# Mutating a nanobody against a DUF4406 domain-containing protein

The target is a DUF4406 domain-containing protein from Oscillospiraceae.

Target sequence: MKIYIAGKITGDPNYKSKFNAAHLSIVYQYDVPINPALLPAGLSKADYARICFAMIDTADKVMFLPDWQESPGARLEMEYCLYTGKDIEILPVIPEV

Starting nanobody, numbered sequentially rather than by an antibody scheme: QVQLVESGGGLVQAGGSLRLSCAASGFTSRISFMAWYRQAPGKEREWVAAISARNGNAKYADSVKGRFTISRDNAKNTVYLQMNSLKPEDTAVYYCYVDSSRDYWGQGTQVTVSA

Computed backbone of the complex, before any changes:
């Protein structure tokens, strides 16, 4: 199963850690992670949107990290998934500290 | 001002049904989608169901598939959750969520399912 990871990147200094944790959880289940956090920095918002929608279209399911609602990009991806009938999973909030 | 008002919660025996409603008012921006979340005592809030405001496509958490149905009345900006075959583990506060210019949350309505 190919699984796209959606969540907050912009404005989260720890985004690499949470995306990597989700990425590894997918690998440990013998699935294929599609991880936008691995994209190069410095692309425009429009370029990220084009690339990320293509990644979502390729994926079998989209996994939304708990903070996705804080991200305008991830909320747009949720609207896209609902509209197109893409399978989704929303991870629960896990308390830290 | 934006308001989300949930209703329809209550006490019901296992195997019973409830229908939750969330009336949304005061939105000045397009609603993108609507959803239901729930939070049981001592647990984290979890997603239950979501519906596209654009075409009515719906998605469900695995724990409720086949038992719950989300629907929307576009004319009234009201989202519903029909909960059938209720189980004690469905006991929670159910929250309405509306996505528009930002995330909006209702106050919650209690659902209690007795064995």
């Amino acid at each position: 199963m190919k699984i796209y990871i959606a969540g907050k990147i912009t404005g989260d200094p720890n985004y690499k850690s949470k995306f990597n944790a989700a990425h590894l959880s997918i690998v440990y289940q013998y699935d294929v992670p599609i991880n936008p956090a691995l994209l190069p920095a410095g692309l425009s918002k429009a370029d990220y949107a084009r690339i990320c929608f293509a990644m979502i279209d390729t994926a079998d399911k989209v996994m939304f990290l708990p903070d996705w609602q804080e991200s305008p990009g991830a909320r747009l991806e949720m609207e896209y998934c609902l509209y197109t009938g893409k399978d989704i999973e929303i991870l629960p909030v896990i308390p830290e500290v | 001002q934006v308001q989300l008002v949930e209703s329809g919660g209550g006490l019901v025996q296992a195997g019973g049904s409830l229908r939750l409603s969330c009336a949304a008012s005061g939105f000045t921006s397009r609603i993108s989608f609507m959803a239901w979340y729930r939070q049981a005592p001592g647990k984290e809030r979890e997603w239950v169901a979501a519906i596209s405001a654009r075409n009515g496509n719906a998605k469900y958490a695995d724990s409720v598939k086949g038992r719950f149905t989300i629907s929307r009345d576009n004319a009234k900006n009201t989202v519903y959750l029909q909960m059938n075959s209720l189980k004690p583990e469905d006991t929670a506060v159910y929250y309405c969520y509306v996505d528009s210019s930002r995330d909006y949350w209702g106050q919650g309505t209690q659902v209690t399912v007795s064995a």

All structures here are computed, and every gain, loss or tie in binding is an estimate rather than a measurement.

Trial 1. The binder's Ala50 goes to Gly in CDR2, and Ser101 to Ala in CDR3. Ala50 rests against target Leu82, while the backbone of Ser101 hydrogen bonds to target Arg75. Predicted recognition of the target is far poorer than in the starting design, which remains the working design. No reliable binding pose emerges. Glycine removes a methyl group from beside the leucine and loosens the backbone, though either mutation could be responsible.

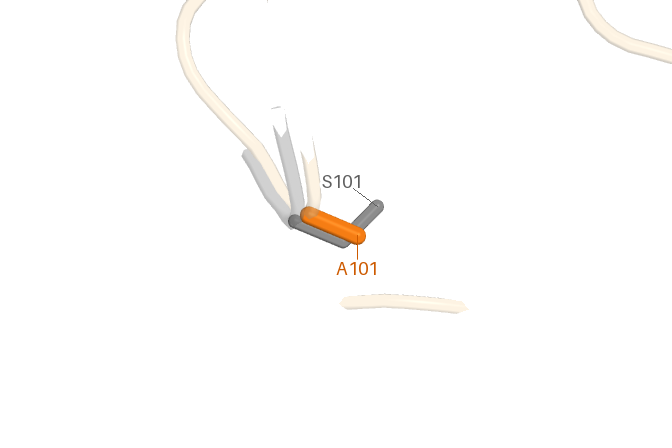
Ser101 to Ala on the earlier design's pose, with no target residue near enough to draw; close-ups show old side chains gray, new ones orange and target residues blue. These views use one predicted model apiece and draw its polar contacts as dashes; the text follows the consensus of the predictions, so the two can differ.

Trial 2. Asn55 goes to Met in CDR2, and Ser101 to Asp. Asn55 lies against target Tyr83 and hydrogen bonds to its backbone; Ser101 has its backbone bond to Arg75. With these mutations, the modelled complex seems much more loosely bound, and both are dropped. Its geometry is uncertain, but methionine cannot replace an amide's hydrogen bond, which suggests a cost at position 55.

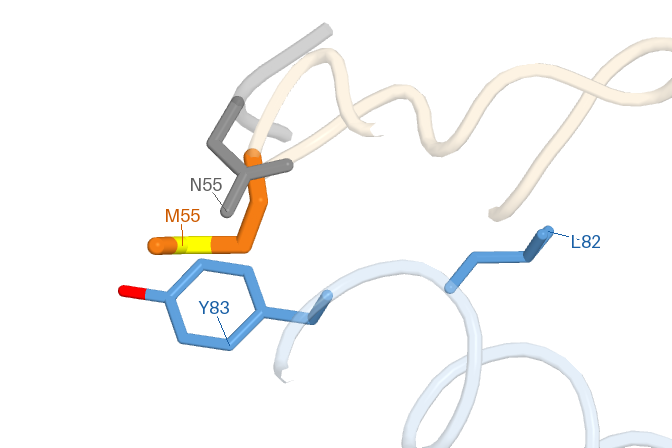
Asn55 to Met on the earlier pose, beside target Leu82 and Tyr83.

Trial 3. Phe33 goes to Val in CDR1, and Ala50 to Ser. The phenyl ring touches target Trp68, Met78, Glu79 and Leu82, sharing the leucine with Ala50. This mutant is expected to bind far less avidly than the working design and is set aside. It has no dependable pose. Shrinking the ring and adding a hydroxyl nearby plausibly spoil the fit to this largely hydrophobic patch.

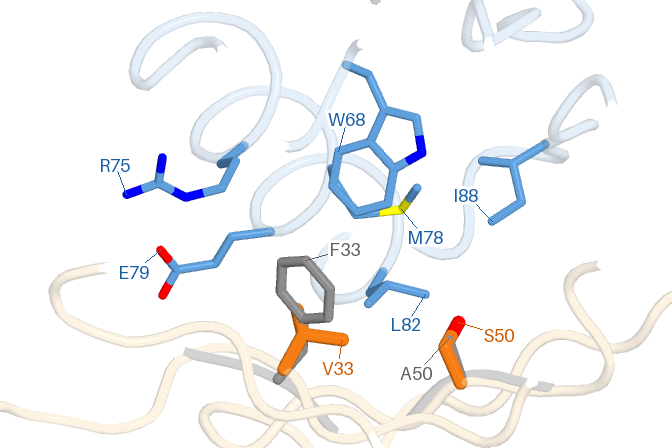
Phe33 to Val and Ala50 to Ser on the earlier pose, with target Trp68, Met78, Glu79 and Leu82 among the residues drawn.

Trial 4. Ser52 goes to Leu in CDR2, and Ser101 to Gly. The first serine sits against target Leu82, and the second bonds to Arg75 through its backbone. Relative to the working design, the pair makes the predicted interaction weaker, so neither is kept. The binder cannot be placed with confidence. Leucine may be too bulky for this spot, or glycine may make CDR3 too flexible.

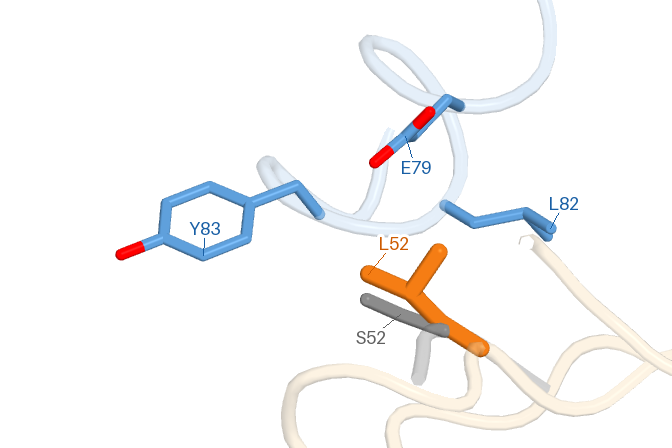
Ser52 to Leu, near target Glu79, Leu82 and Tyr83.

Trial 5. Tyr97 goes to Trp in CDR3, where the tyrosine contacts target Trp68 and Gln69. Computed recognition of the target improves, and this variant becomes the working design. Trp97 keeps both contacts and also reaches Arg75. That added reach may outweigh two losses elsewhere: binder Glu44 leaves target Pro95, and the Ser101 backbone bond to Arg75 disappears.

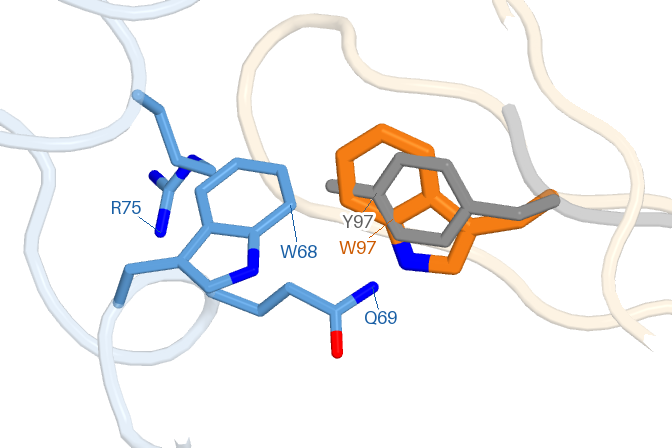
Tyr97 to Trp, with target Trp68, Gln69 and Arg75.

Trial 6. Ser32 goes to Arg in CDR1, and Asp103 to Pro in CDR3. Ser32 touches target Glu79, whereas Asp103 only grazes target Gln69. The modelled complex seems much more tightly bound, and both mutations are carried forward. Pro103 now lies against target Arg75, and its ring may also stiffen the loop. Arg32 retains the Glu79 contact but brings a positive charge close to Arg75. That likely repulsion makes proline the more appealing explanation, although the two effects are not separated.

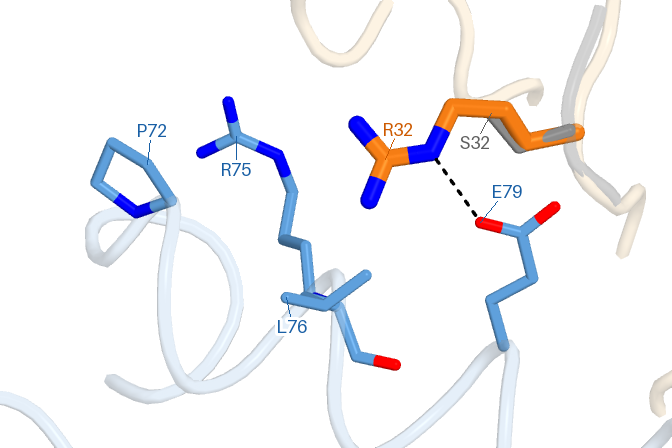
Ser32 to Arg, with target Pro72, Arg75, Leu76 and Glu79.

Trial 7. Arg32 goes to Asn, and Pro103 to Ala. The arginine touches target Glu79 and sits near Arg75, against which the proline rests. This mutant is predicted to bind far less avidly, leaving the working design unchanged. No trustworthy pose is found. Any relief of charge repulsion is apparently insufficient, perhaps because alanine lacks proline's rigidity and contact surface.

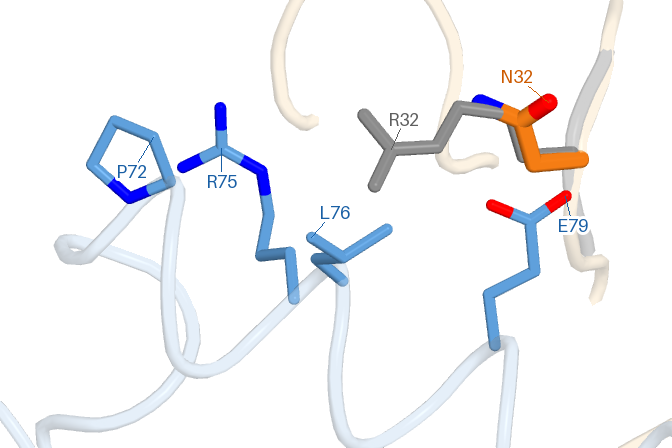
Arg32 to Asn on the earlier pose, near target Pro72, Arg75, Leu76 and Glu79.

Trial 8. Asp99 goes to Trp and Arg102 to Glu, both in CDR3. Asp99 lies against target Arg75 and forms a salt bridge with it, while Arg102 only brushes that residue. These mutations make the computed interaction much weaker and are discarded. The binding arrangement is unresolved. Trading a charge partner for a bulky ring could be costly, and the new glutamate evidently does not compensate.

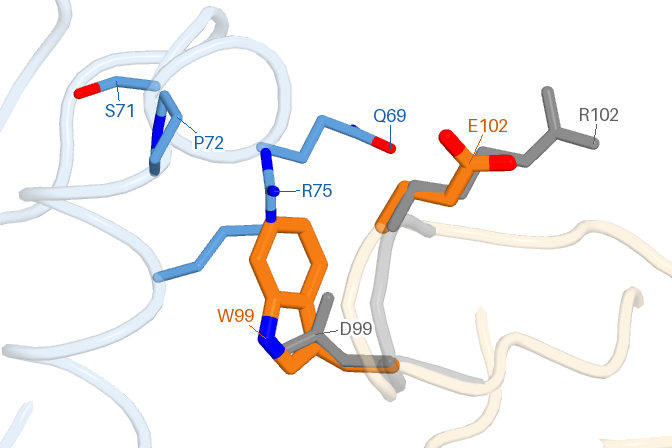
Asp99 to Trp and Arg102 to Glu on the earlier pose, with target Gln69, Ser71, Pro72 and Arg75.

Trial 9. Arg32 goes to His, and Trp97 to Asn. Arg32 touches target Glu79 with its charge near Arg75; in the working design, Trp97 contacts target Trp68 and Gln69 and hydrogen bonds to the latter. Predicted recognition improves, and the pair enters the working design. His32 keeps the Glu79 contact without the like-charge pairing, and Asn97 keeps only the hydrogen bond.

Elsewhere, binder Glu44 gains contact with target Pro92, binder Arg45 forms a backbone-to-backbone hydrogen bond with target Val93, and Ser101 regains its bond to Arg75. Asp99 loses its packing against Arg75 but keeps the salt bridge. Reduced repulsion and a slightly resettled interface may both help, and a large ring at position 97 appears dispensable.

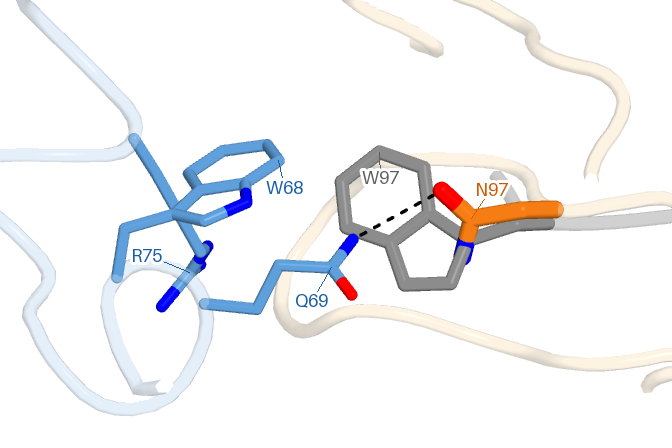
Trp97 to Asn, with target Trp68, Gln69 and Arg75.

Trial 10. Phe33 goes to Trp, and Asn57 to Arg in CDR2. Phe33 covers target Trp68, Met78, Glu79 and Leu82, and Asn57 hydrogen bonds to the backbone of target Leu82 and Tyr83. The modelled complex seems far more loosely bound, so neither mutation stays. There is no convincing pose to inspect. Tryptophan could overfill the phenylalanine's site, and arginine may be too long to reproduce asparagine's bonds.

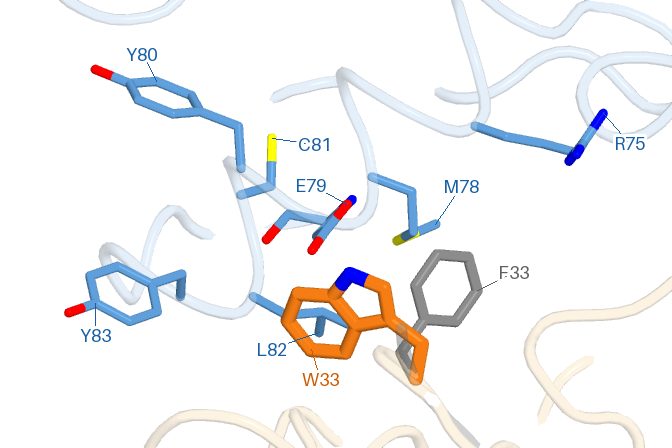
Phe33 to Trp on the earlier pose, near target Arg75, Met78, Glu79, Leu82 and Tyr83.

Trial 11. Arg54 goes to Asn in CDR2, where the arginine leans on target Tyr83. This mutant is expected to bind about as well as the working design, which keeps Arg54. Asn54 still touches Tyr83 and adds a hydrogen bond to target Glu79. An extra bond need not bring a net gain, possibly because polar groups must give up water to form it.

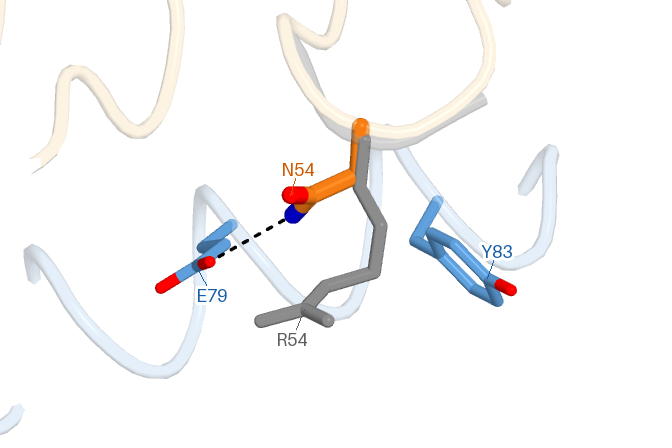
Arg54 to Asn, with target Glu79 and Tyr83.

Trial 12. Asp99 goes to Ser, and Pro103 to Arg. Asp99 supplies the salt bridge to target Arg75, and Pro103 now touches both Gln69 and Arg75. The pair makes the predicted interaction much weaker and is not adopted. The pose is unreliable, but removing a negative charge and adding a positive one beside a target arginine is probably unfavorable.

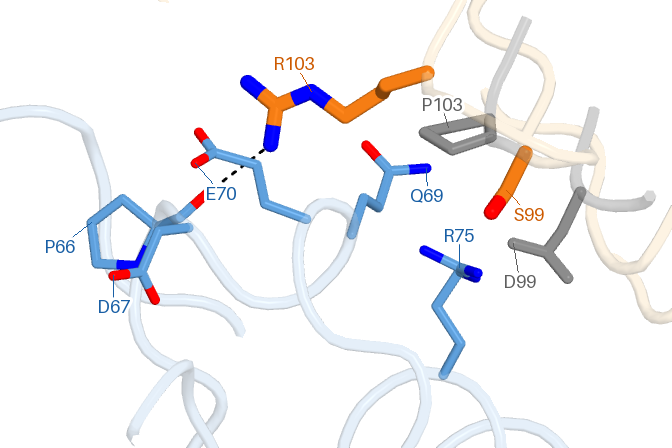
Pro103 to Arg and Asp99 to Ser, with target Asp67, Gln69, Glu70 and Arg75 among the residues drawn.

Trial 13. Phe33 goes to Tyr, and Pro103 to Gln. The phenylalanine occupies the patch between target Trp68 and Leu82, and the proline rests on Gln69 and Arg75. Computed recognition is far poorer, and the working design stands. No clear docking emerges. The added hydroxyl may be hard to bury, or the loop may miss its proline; this pairing cannot tell them apart.

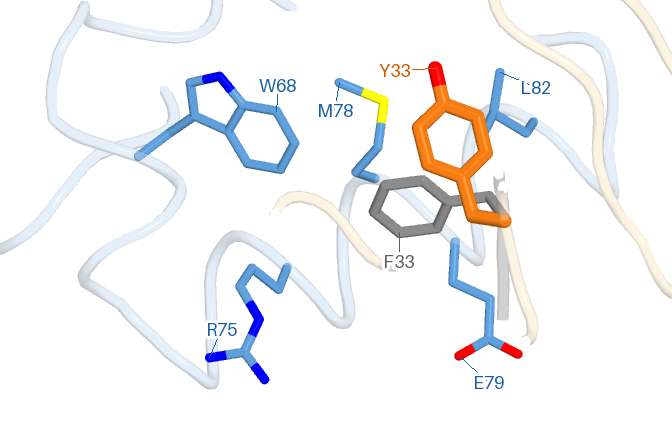
Phe33 to Tyr on the earlier pose, with target Trp68, Arg75, Met78, Glu79 and Leu82.

Trial 14. Ser101, whose backbone bonds to target Arg75, goes to Asp on its own. The modelled complex seems about as tightly bound, and serine is retained. Asp101 makes the same backbone bond, with no new salt bridge, so its side chain appears to add little. This points to Met55 as the likelier problem in trial 2, although the surrounding design has since changed.

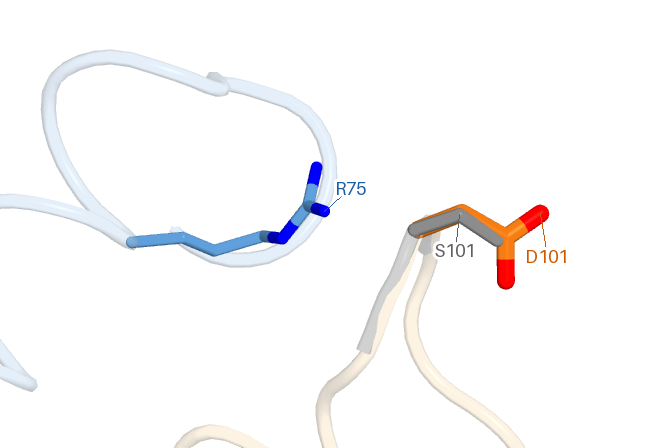
Ser101 to Asp, beside target Arg75.

Trial 15. Phe33 goes to Leu, and Ala50 to Val. Both original residues touch target Leu82, and Phe33 also meets Trp68, Met78 and Glu79. This mutant is predicted to bind less avidly and is left behind. Leu33 trades Leu82 for Arg75, while Val50 moves from Leu82 to Trp68. Binder His32 loses target Glu79, Arg54 loses Tyr83, and Asn55 loses its bond to the Tyr83 backbone. The binder seems to shift, suggesting that shape matters here as well as hydrophobicity.

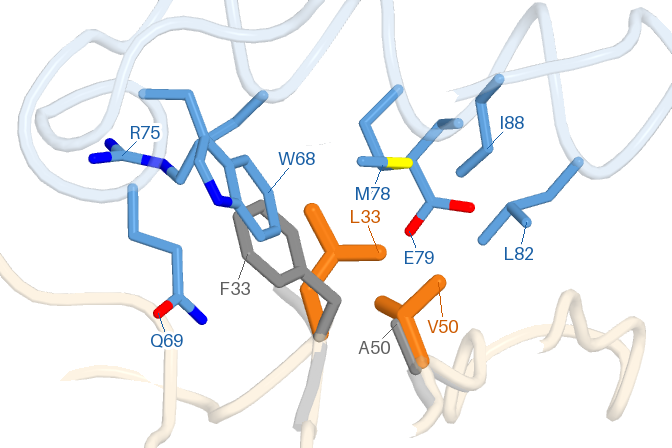
Phe33 to Leu and Ala50 to Val, with the old binder laid onto the new pose near target Trp68, Arg75, Met78, Glu79 and Leu82.

Trial 16. Ser52 goes to Arg, and Ser101 to Val. Ser52 adjoins target Leu82, and Ser101 makes its backbone bond to Arg75. The mutations make the computed interaction much weaker, and both are dropped. The pose is undetermined. As with leucine earlier, a large residue at position 52 may not fit, though branched valine could also distort CDR3.

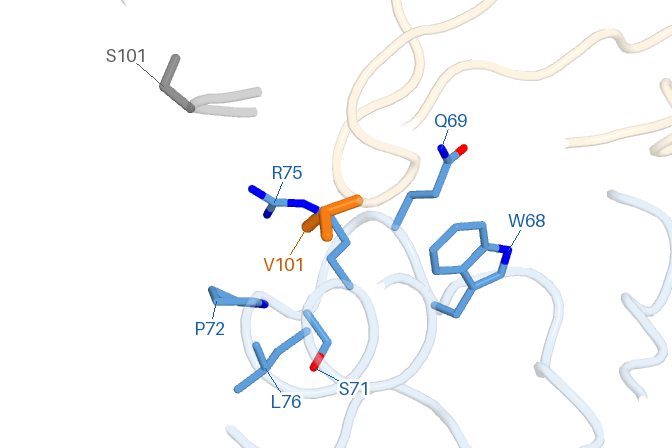
Ser101 to Val on the earlier pose, with target Trp68, Gln69, Pro72 and Arg75 among the residues drawn.

Trial 17. Arg102, which has only a glancing contact with target Arg75, goes to Val. Predicted recognition is far poorer, so the arginine stays. No credible pose remains, and so slight a contact does not explain the loss. Arg102 may instead support the loop's shape, which would also make Glu102 a suspect in trial 8.

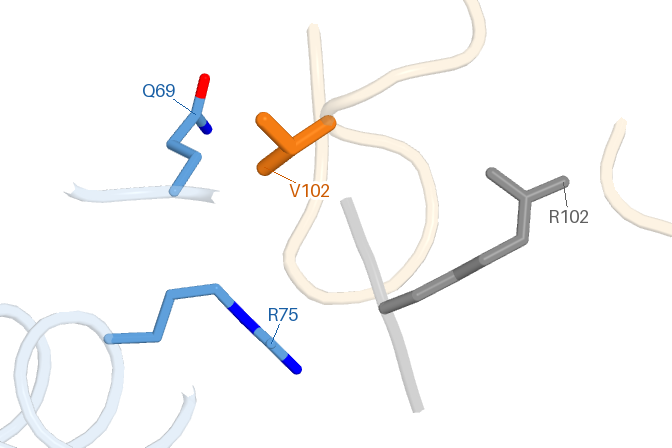
Arg102 to Val on the earlier pose, with target Gln69 and Arg75.

The best design overall comes from trial 9 and carries Ser32 to His, Tyr97 to Asn and Asp103 to Pro. Its interface is modelled with confidence, and its predicted binding is far better than that of the start.

Final sequence: QVQLVESGGGLVQAGGSLRLSCAASGFTSRIHFMAWYRQAPGKEREWVAAISARNGNAKYADSVKGRFTISRDNAKNTVYLQMNSLKPEDTAVYYCNVDSSRPYWGQGTQVTVSA

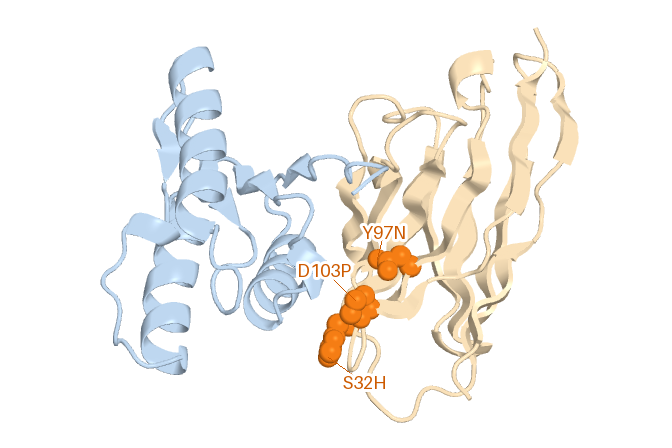
The whole final complex, with the target pale blue, the binder pale orange and side chains that differ from the start as orange spheres.

For this target, the predictions favor a binder that fits the helical patch of Trp68, Met78, Glu79 and Leu82 with phenylalanine at position 33 and small residues at 50 and 52. Binder Asn55 and Asn57 supply short amides for the backbone of target Leu82 and Tyr83. Around target Arg75 and Gln69, the preferred set is an acidic Asp99, a rigid Pro103 and a hydrogen-bonding Asn97, with His32 against Glu79 nearby.

Several untested binder residues complete the modelled interface. Trp47 covers target Ile88 and Ile90, Lys59 forms a salt bridge with target Asp87, and Glu44 and Arg45 meet the target's tail from Pro92 to Pro95.

The predictions tolerate Asn at binder position 54 and Asp at 101. They argue against reshaping the 33 and 50 pair, enlarging 52, replacing the CDR2 asparagines, or removing Asp99 or Pro103, although that evidence comes from paired mutations. Extra positive charge beside target Arg75 also looks undesirable, yet the existing Arg102 is worth keeping: replacing it with valine alone causes a large predicted loss despite its minimal contact.